# Fitting a helical minibinder to a PRC-barrel domain protein

How does a small protein grip a surface where greasy and charged side chains sit side by side? The target, a PRC-barrel domain protein from Nocardia alba, offers hydrophobic patches on its helices, flanked by acids and arginines, along with a proline-rich tail. A binder has to cover the grease without stranding the charges.

Every structure and binding verdict here comes from computation, and none from experiment.

Target: MVPGRIQIRNRSRSDFEFDSRSLAFTTTTLSAGTVIPMKPPAIGYLRRDISGVAQSWDETQIRSLAERLGYRFTKTVVFSDRTADPIGRLLDVVITTEAAAIVTPSLTHLGTDLPHRIVAACDIITVTPEFTHTRTLPAMPA

Starting binder, 72 residues: DPVIRRVDKKLDNYIRYYRELRREDEEEARRYRRPLIDLMRSYLDYYKRKGARSYERFKRELEELEREEAED

Predicted structure:
């Protein structure tokens, strides 16, 4: 039961600067306002030079995982080994899409280490192994 | 820029929350500070590339957080 309040289930902050297409609606419902819960957005990410011939499979797997975990999958970002500043460019996409998660075939696509700059802002979810690296700064309650 | 306006509000809310936490629960504030620094560094790179007017204000906020981190 969620308290006199209605609905949606989990969550916790407020703020409804929505327009009807806004992604910033995952609320959790401490607030008295009625908000239609929206699935949090996720983007996919891969490097095509790492996926190689498996790129179509990797794209399918990251979308499938995101959807199974309850995200709204918006798009896949594809870089190569020639992409300049790949972490900065990926972060720009996270910021502009308000992604709650990045889904990637494995951490190898993001480099040798978990990128702290990105995991501060959103979850990083891998397919192999299937695992969620939870964002380090919790979503702000309203 | 609507993206910048959203991020300004988000950063202001995080910083305000941290300042409240620091007054009320210093140990929890210390645990929150490092991730907040990381987030701000990430967003300030975006701000700089976009020429956001609020860049300098949040840069000063970040420098204050970094100073607090070093003193602990």
């Amino acid at each position: 039961m969620v308290p006199g309040r209605i609905q949606i289930r989990n969550r916790s902050r407020s703020d409804f600067e929505f327009d009807s297409r806004s992604l910033a609606f995952t609320t959790t419902t401490l607030s008295a306002g009625t908000v239609i819960p929206m699935k949090p957005p996720a983007i996919g990410y891969l490097r095509r030079d790492i996926s190689g011939v498996a790129q179509s499979w990797d794209e399918t797997q990251i979308r499938s995982l995101a959807e199974r975990l309850g995200y709204r999958f918006t798009k896949t970002v594809v870089f190569s080994d020639r992409t300049a500043d790949p972490i900065g460019r990926l972060l720009d996409v996270v910021i502009t899409t308000e992604a709650a998660a990045i889904v990637t075939p494995s951490l190898t696509h993001l480099g040798t280490d978990l990128p702290h700059r990105i995991v501060a802002a959103c979850d990083i979810i891998t397919v192999t192994p299937e695992f969620t690296h939870t964002r380090t700064l919790p979503a702000m309650p309203a | 820029d609507p993206v910048i306006r959203r991020v300004d509000k988000k950063l202001d809310n995080y910083i305000r929350y941290y300042r409240e936490l620091r007054r009320e629960d210093e140990e929890e504030a210390r645990r929150y500070r490092r991730p907040l620094i990381d987030l701000m560094r990430s967003y300030l790179d975006y701000y700089k590339r976009k020429g956001a007017r609020s860049y300098e204000r949040f840069k000063r906020e970040l420098e204050e957080l970094e100073r607090e981190e070093a003193e602990d």

Each design applies one or two swaps to the working design, the best so far, and is compared with it.

## The face of the target's helices

What does Y43W do? The binder's Y43, on helix 2, rests against the target's I95.

Prediction: the swap is damaging. Tryptophan reaches the target's L91 as well, but binder L36 loses touch with target L137. The larger ring may disturb the fit farther along the helix.

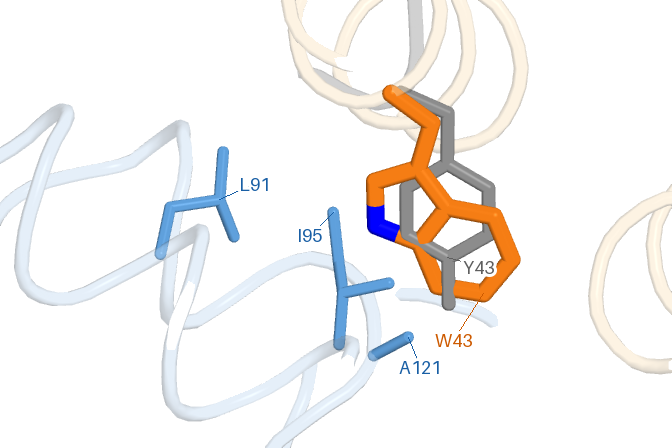
Y43W beside target L91, I95 and A121, with the old side chain gray, the new one orange and target residues blue. The close-ups each come from a single predicted structure, whose polar contacts are dashed; the discussion ignores those that don't recur across predictions.

How does R49H fare? Binder R49, farther down helix 2, forms a salt bridge with target D92.

Prediction: a large loss, with no reliable placement of the binder. Histidine is shorter and mostly neutral, so it probably cannot sustain the bridge.

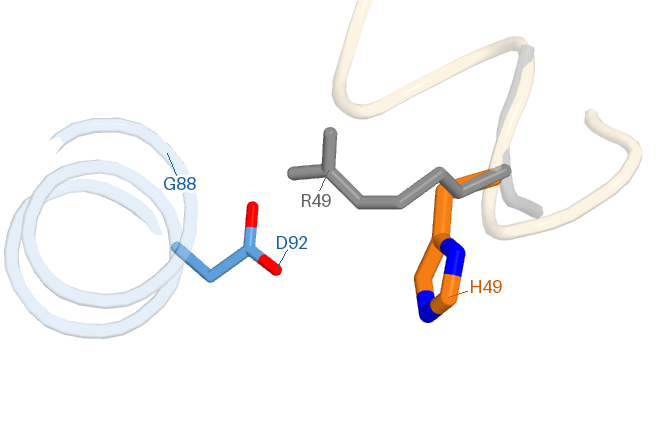
R49H with target G88 and D92.

What about Y46D? The binder's Y46, also on helix 2, lies across target D92, I95 and T96.

Prediction: very harmful, and the docking becomes uncertain. Aspartate removes a broad ring and would put a negative charge near D92, and both likely matter.

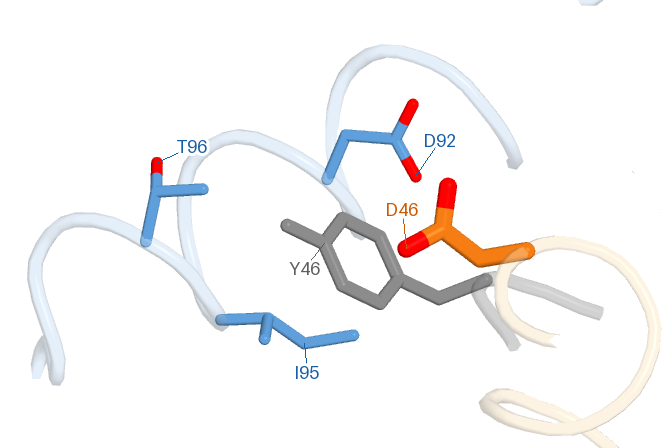
Y46D laid onto the earlier pose, with target D92, I95 and T96.

What follows from R6L? On helix 1, binder R6 leans on target E98 and pairs with its charge.

Prediction: the design badly underperforms in silico. No trustworthy complex emerges, plausibly because leucine offers the glutamate no charged partner.

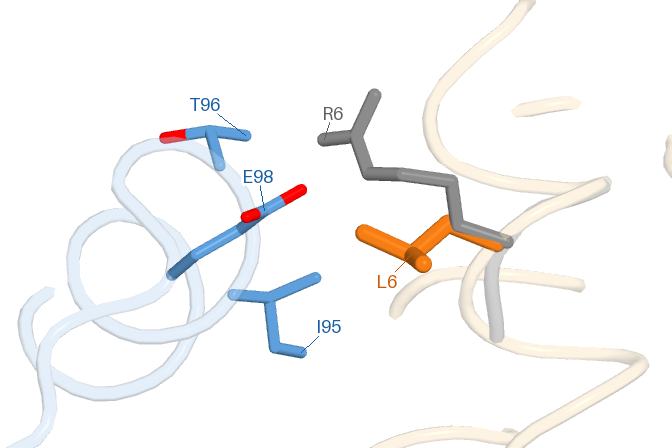
R6L with target I95, T96 and E98.

How does Y43K+D45E compare? Binder Y43 contacts target I95, while D45 bridges to target R117.

Prediction: highly damaging, leaving the binding mode unresolved. Lysine seems a poor neighbor for isoleucine, and the longer acid could misalign the bridge, but the two effects cannot be separated.

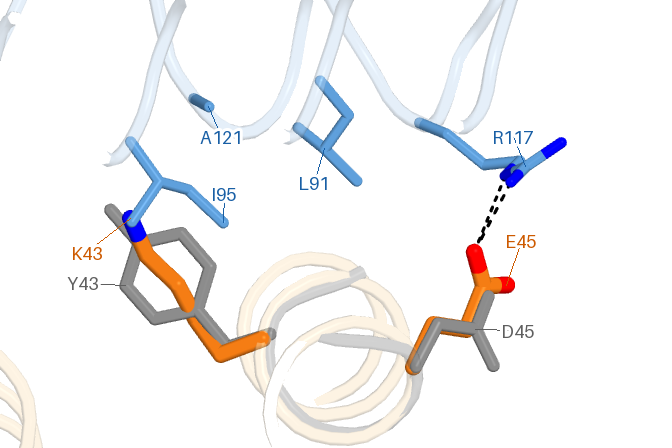
Y43K+D45E with target L91, I95, R117 and A121.

What does Y46F bring? The binder's tyrosine covers target D92, I95 and T96.

Prediction: a gain, and F46 enters the working design. The ring keeps the same partners. Binder R6 adds a hydrogen bond to the backbone of target T96, and R49 settles against target G88 and D92. Shedding the hydroxyl may allow a closer fit.

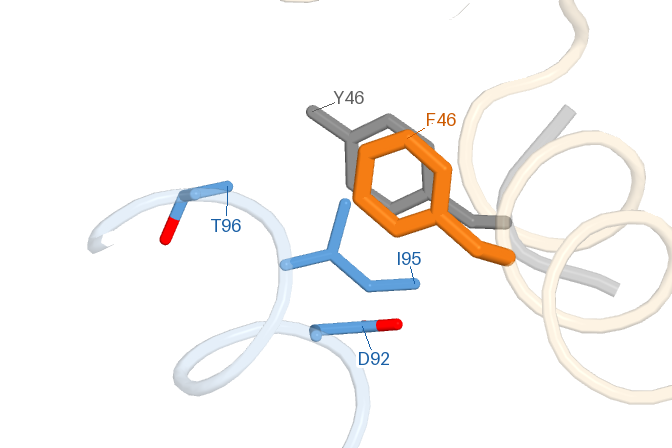
Y46F with target D92, I95 and T96.

## Along helix 2 and out to the target's tail

What happens with P35Y? Binder P35, early in helix 2, touches T136 and L137 in the target's tail.

Prediction: a loss. Tyrosine meets the same residues, while binder L36 parts from L137. The ring may be awkward to accommodate with the helix seated as it is.

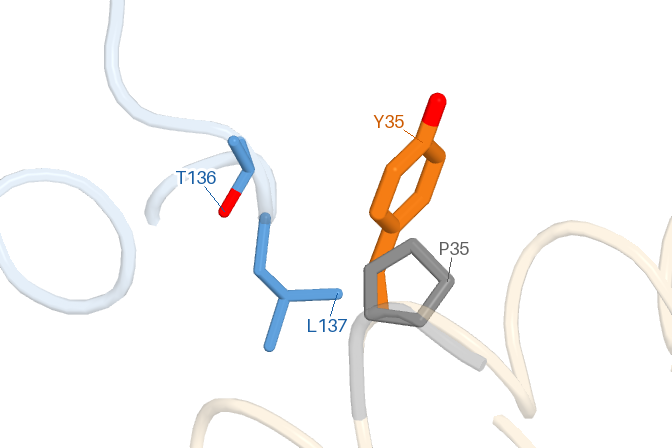
P35Y with target T136 and L137, the old binder laid onto the new pose.

How does F46L fare? The binder's phenylalanine spans target D92, I95 and T96.

Prediction: strongly harmful. Leucine keeps only I95, and binder R6 and S42 lose their hydrogen bonds to the target's backbone. Being hydrophobic is apparently not enough here without the breadth of a ring.

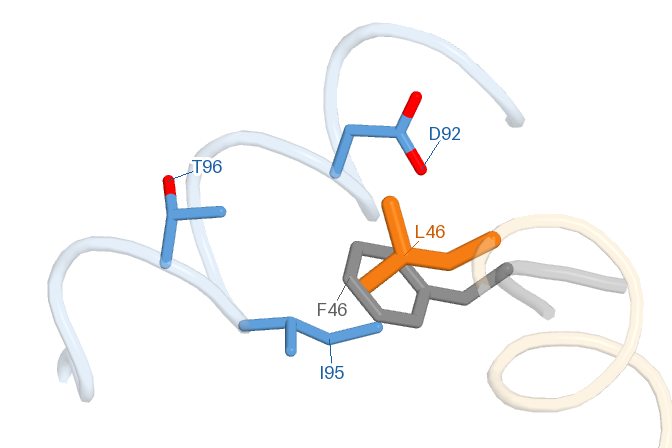
F46L with target D92, I95 and T96.

What about P35Y+S42G? Binder P35 touches target T136 and L137, while S42 sits against target L91 and hydrogen bonds to the backbone of R117.

Prediction: highly advantageous, and both swaps carry forward. Y35 keeps the tail contacts, G42 only grazes L91 and R117, and binder L39 gains contact with target A120. Since P35Y alone was a predicted loss, glycine makes the difference, on its own or in concert with tyrosine. Removing the side chain may let the helix seat better.

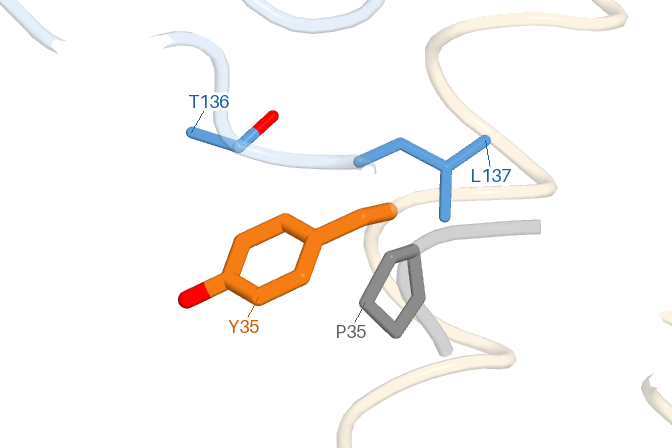
The P35Y swap of this pair, with target T136 and L137.

What comes of Y14V+Y43V? Binder Y14, on helix 1, hydrogen bonds to target R135 and the P138 backbone and lies against L137 and M140. Y43 contacts target I95.

Prediction: a steep loss. The binder shifts, V14 retains only M140, and V43 hardly reaches L91 or I95. Both valines probably leave gaps, though neither can be singled out.

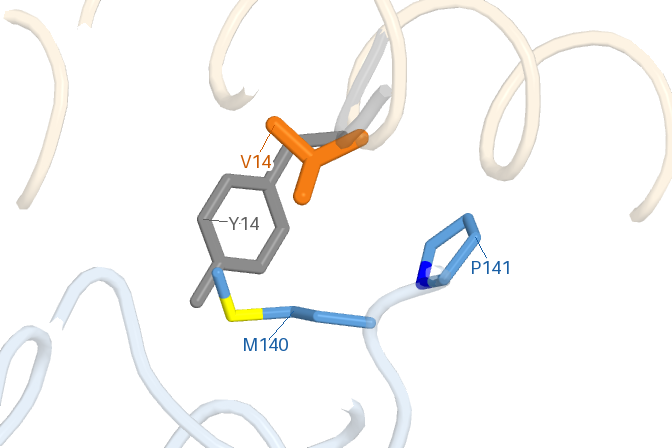
Y14V with target M140 and P141, the old binder laid onto the new pose.

What does Y32V do? The binder's Y32, on helix 2, rests on target L137.

Prediction: helpful, so V32 joins the working design. Valine only brushes L137, but binder R6 now meets target A142 and Y17 meets P138. Less bulk may give the tail room to settle along helix 1.

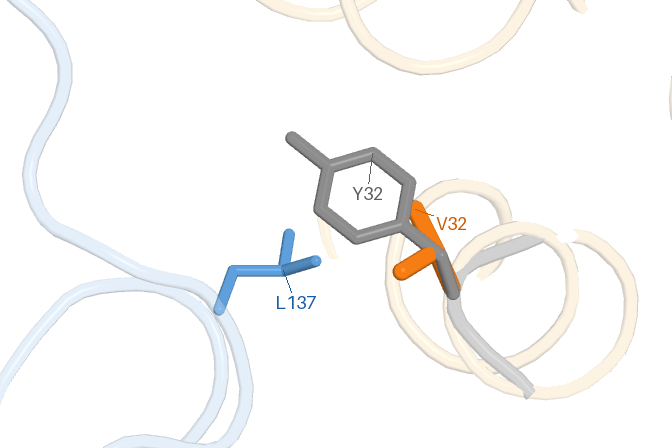
Y32V with target L137, the old binder laid onto the new pose.

How does G42Q compare? Binder G42 makes only glancing contact with target L91 and R117.

Prediction: it underperforms in silico by a wide margin. Glutamine presses against both and hydrogen bonds to R117. However, binder R49 loses its links to target D85 and G88, and R6 its bond to the I95 backbone. The added side chain may wedge the helix away, costing more than it contributes.

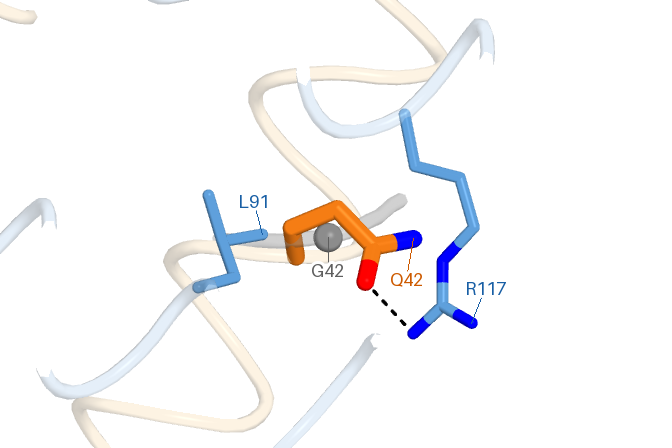
G42Q with target L91 and R117.

What about Y35N? Binder Y35 lies along target T136 and L137.

Prediction: tolerated, with no real change, so Y35 stays. Asparagine keeps both contacts and hydrogen bonds to the T136 backbone, suggesting that a ring is optional here.

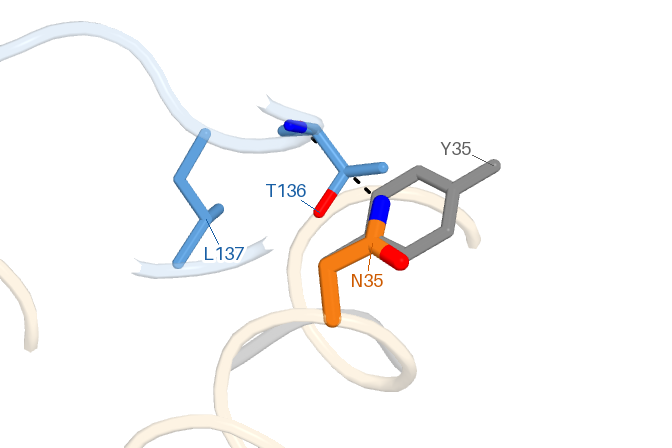
Y35N with target T136 and L137.

## Helix 1 and its neighbors on helix 2

How does R6K+Y35N fare? Binder R6 pairs with target E98, touches A142 and hydrogen bonds to the I95 and T96 backbone. Y35 contacts target T136 and L137.

Prediction: harmless but no better, and neither swap is kept. K6 gives up the backbone bonds while retaining the salt bridge and A142. N35 and binder R31 both bond to the T136 backbone. Alongside R6L, this suggests that positive charge is the main requirement at position 6.

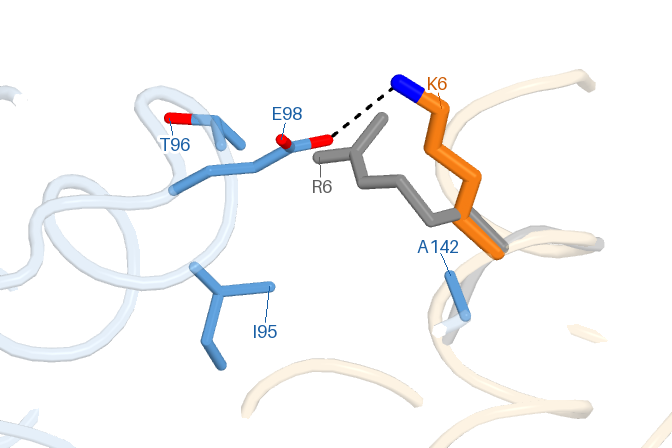
R6K with target I95, T96, E98 and A142.

What does E24I do? Binder E24, on helix 1, has no consistent partner on the target.

Prediction: essentially neutral, and E24 remains. Isoleucine finds no lasting contact either, as expected outside the interface.

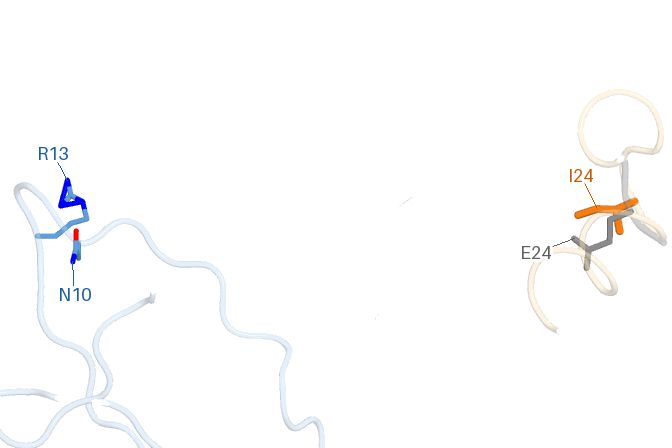
E24I with target N10 and R13.

What happens with Y14F+Y17K? Binder Y14 bonds to target R135 and the P138 backbone and touches L137 and M140. Y17, a turn along helix 1, covers target P138 and M140.

Prediction: severely damaging. F14 keeps the hydrophobic contacts without the hydrogen bonds, K17 holds only M140, and binder N13 loses its bond to the backbone of target P141. Either the missing hydroxyl or the missing ring could be responsible.

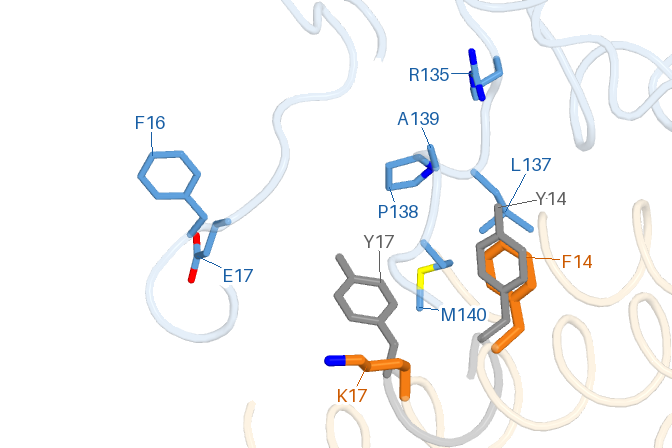
Y14F+Y17K with target F16, E17, R135 and L137 through M140.

How does L39A+F46M compare? Binder L39, midway along helix 2, nestles among target A120, A121 and L137. F46 contacts target D92 and I95.

Prediction: a major loss. A39 scarcely reaches A120 or L137. M46 keeps its partners, but binder R49 loses its bond to the backbone of target G88. A cavity at 39 and the loss of the ring at 46 are both plausible causes.

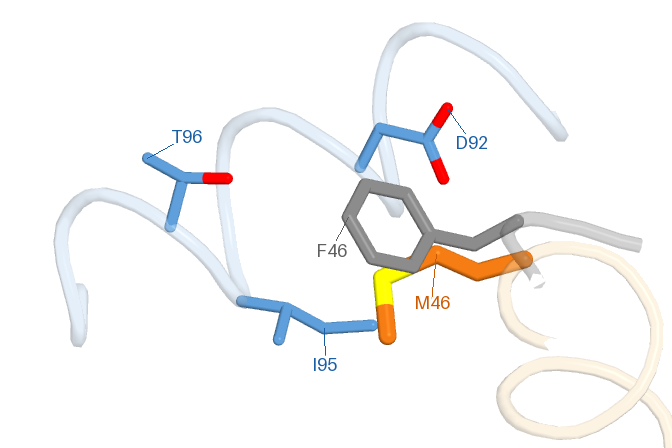
F46M with target D92, I95 and T96.

What about Y14K? The binder's tyrosine holds target R135, L137, P138 and M140.

Prediction: very harmful. The binder moves, and lysine is left touching M140 and bonding to the P141 backbone. This swap comes alone, so it shows that the predictions depend on position 14. Lysine lacks the ring and may also be repelled by R135.

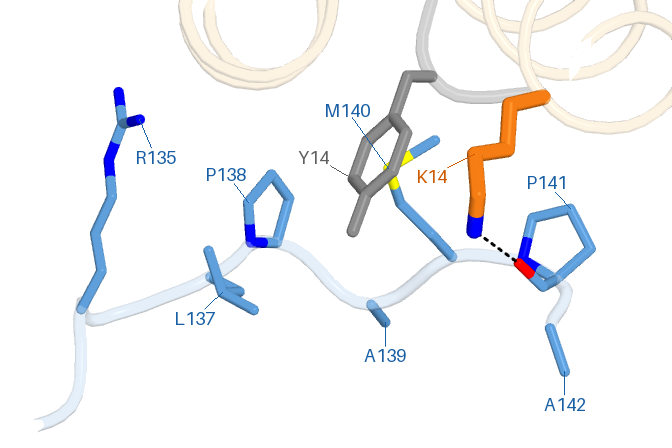
Y14K with target R135 and L137 through A142.

What does R41H do? Binder R41, on helix 2, just skims target R117.

Prediction: tolerated without benefit, so R41 stays. Histidine makes fuller contact with R117, but this position seems peripheral.

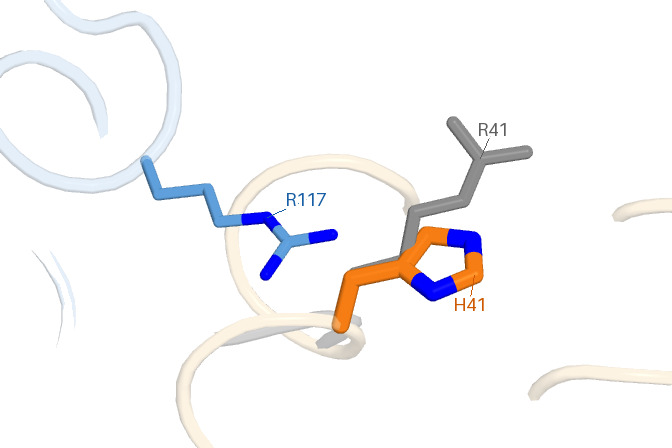
R41H with target R117.

## What this target wants

The best design overall carries Y32V+P35Y+S42G+Y46F. It far outperforms the start in silico, with a confidently modelled interface.

Final binder: DPVIRRVDKKLDNYIRYYRELRREDEEEARRVRRYLIDLMRGYLDFYKRKGARSYERFKRELEELEREEAED

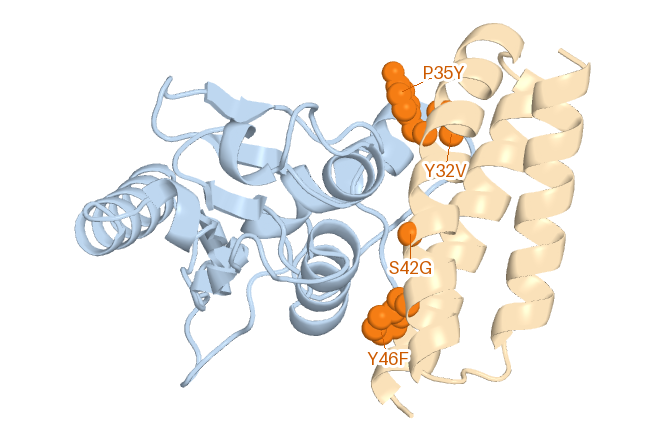
The final complex, with the target pale blue, the binder pale orange and side chains that differ from the start as orange spheres.

The predictions favor a hydrophobic center held between charge pairs. On the binder, position 46 wants an aromatic ring over target D92 and I95, preferably phenylalanine. Tyrosine does better than tryptophan at 43. L39 is worth keeping against target A120, A121 and L137, though it was changed only in a pair. Around these, the computed interface favors arginine at 49 for target D85 and D92, and a positive charge at 6 for E98. It also retains D45 opposite target R117.

Along the target's tail, the predictions favor tyrosine at binder position 14, supplying both a ring and hydrogen bonds, with Y17 alongside. Elsewhere they favor leaving room, with glycine at 42 and valine at 32. With that glycine in place, position 35 accepts tyrosine or asparagine.

The changes to avoid, by these predictions, are removing the charge at 6 or 49, replacing the ring at 14 or 46, and crowding position 42, even when the larger side chain makes new contacts.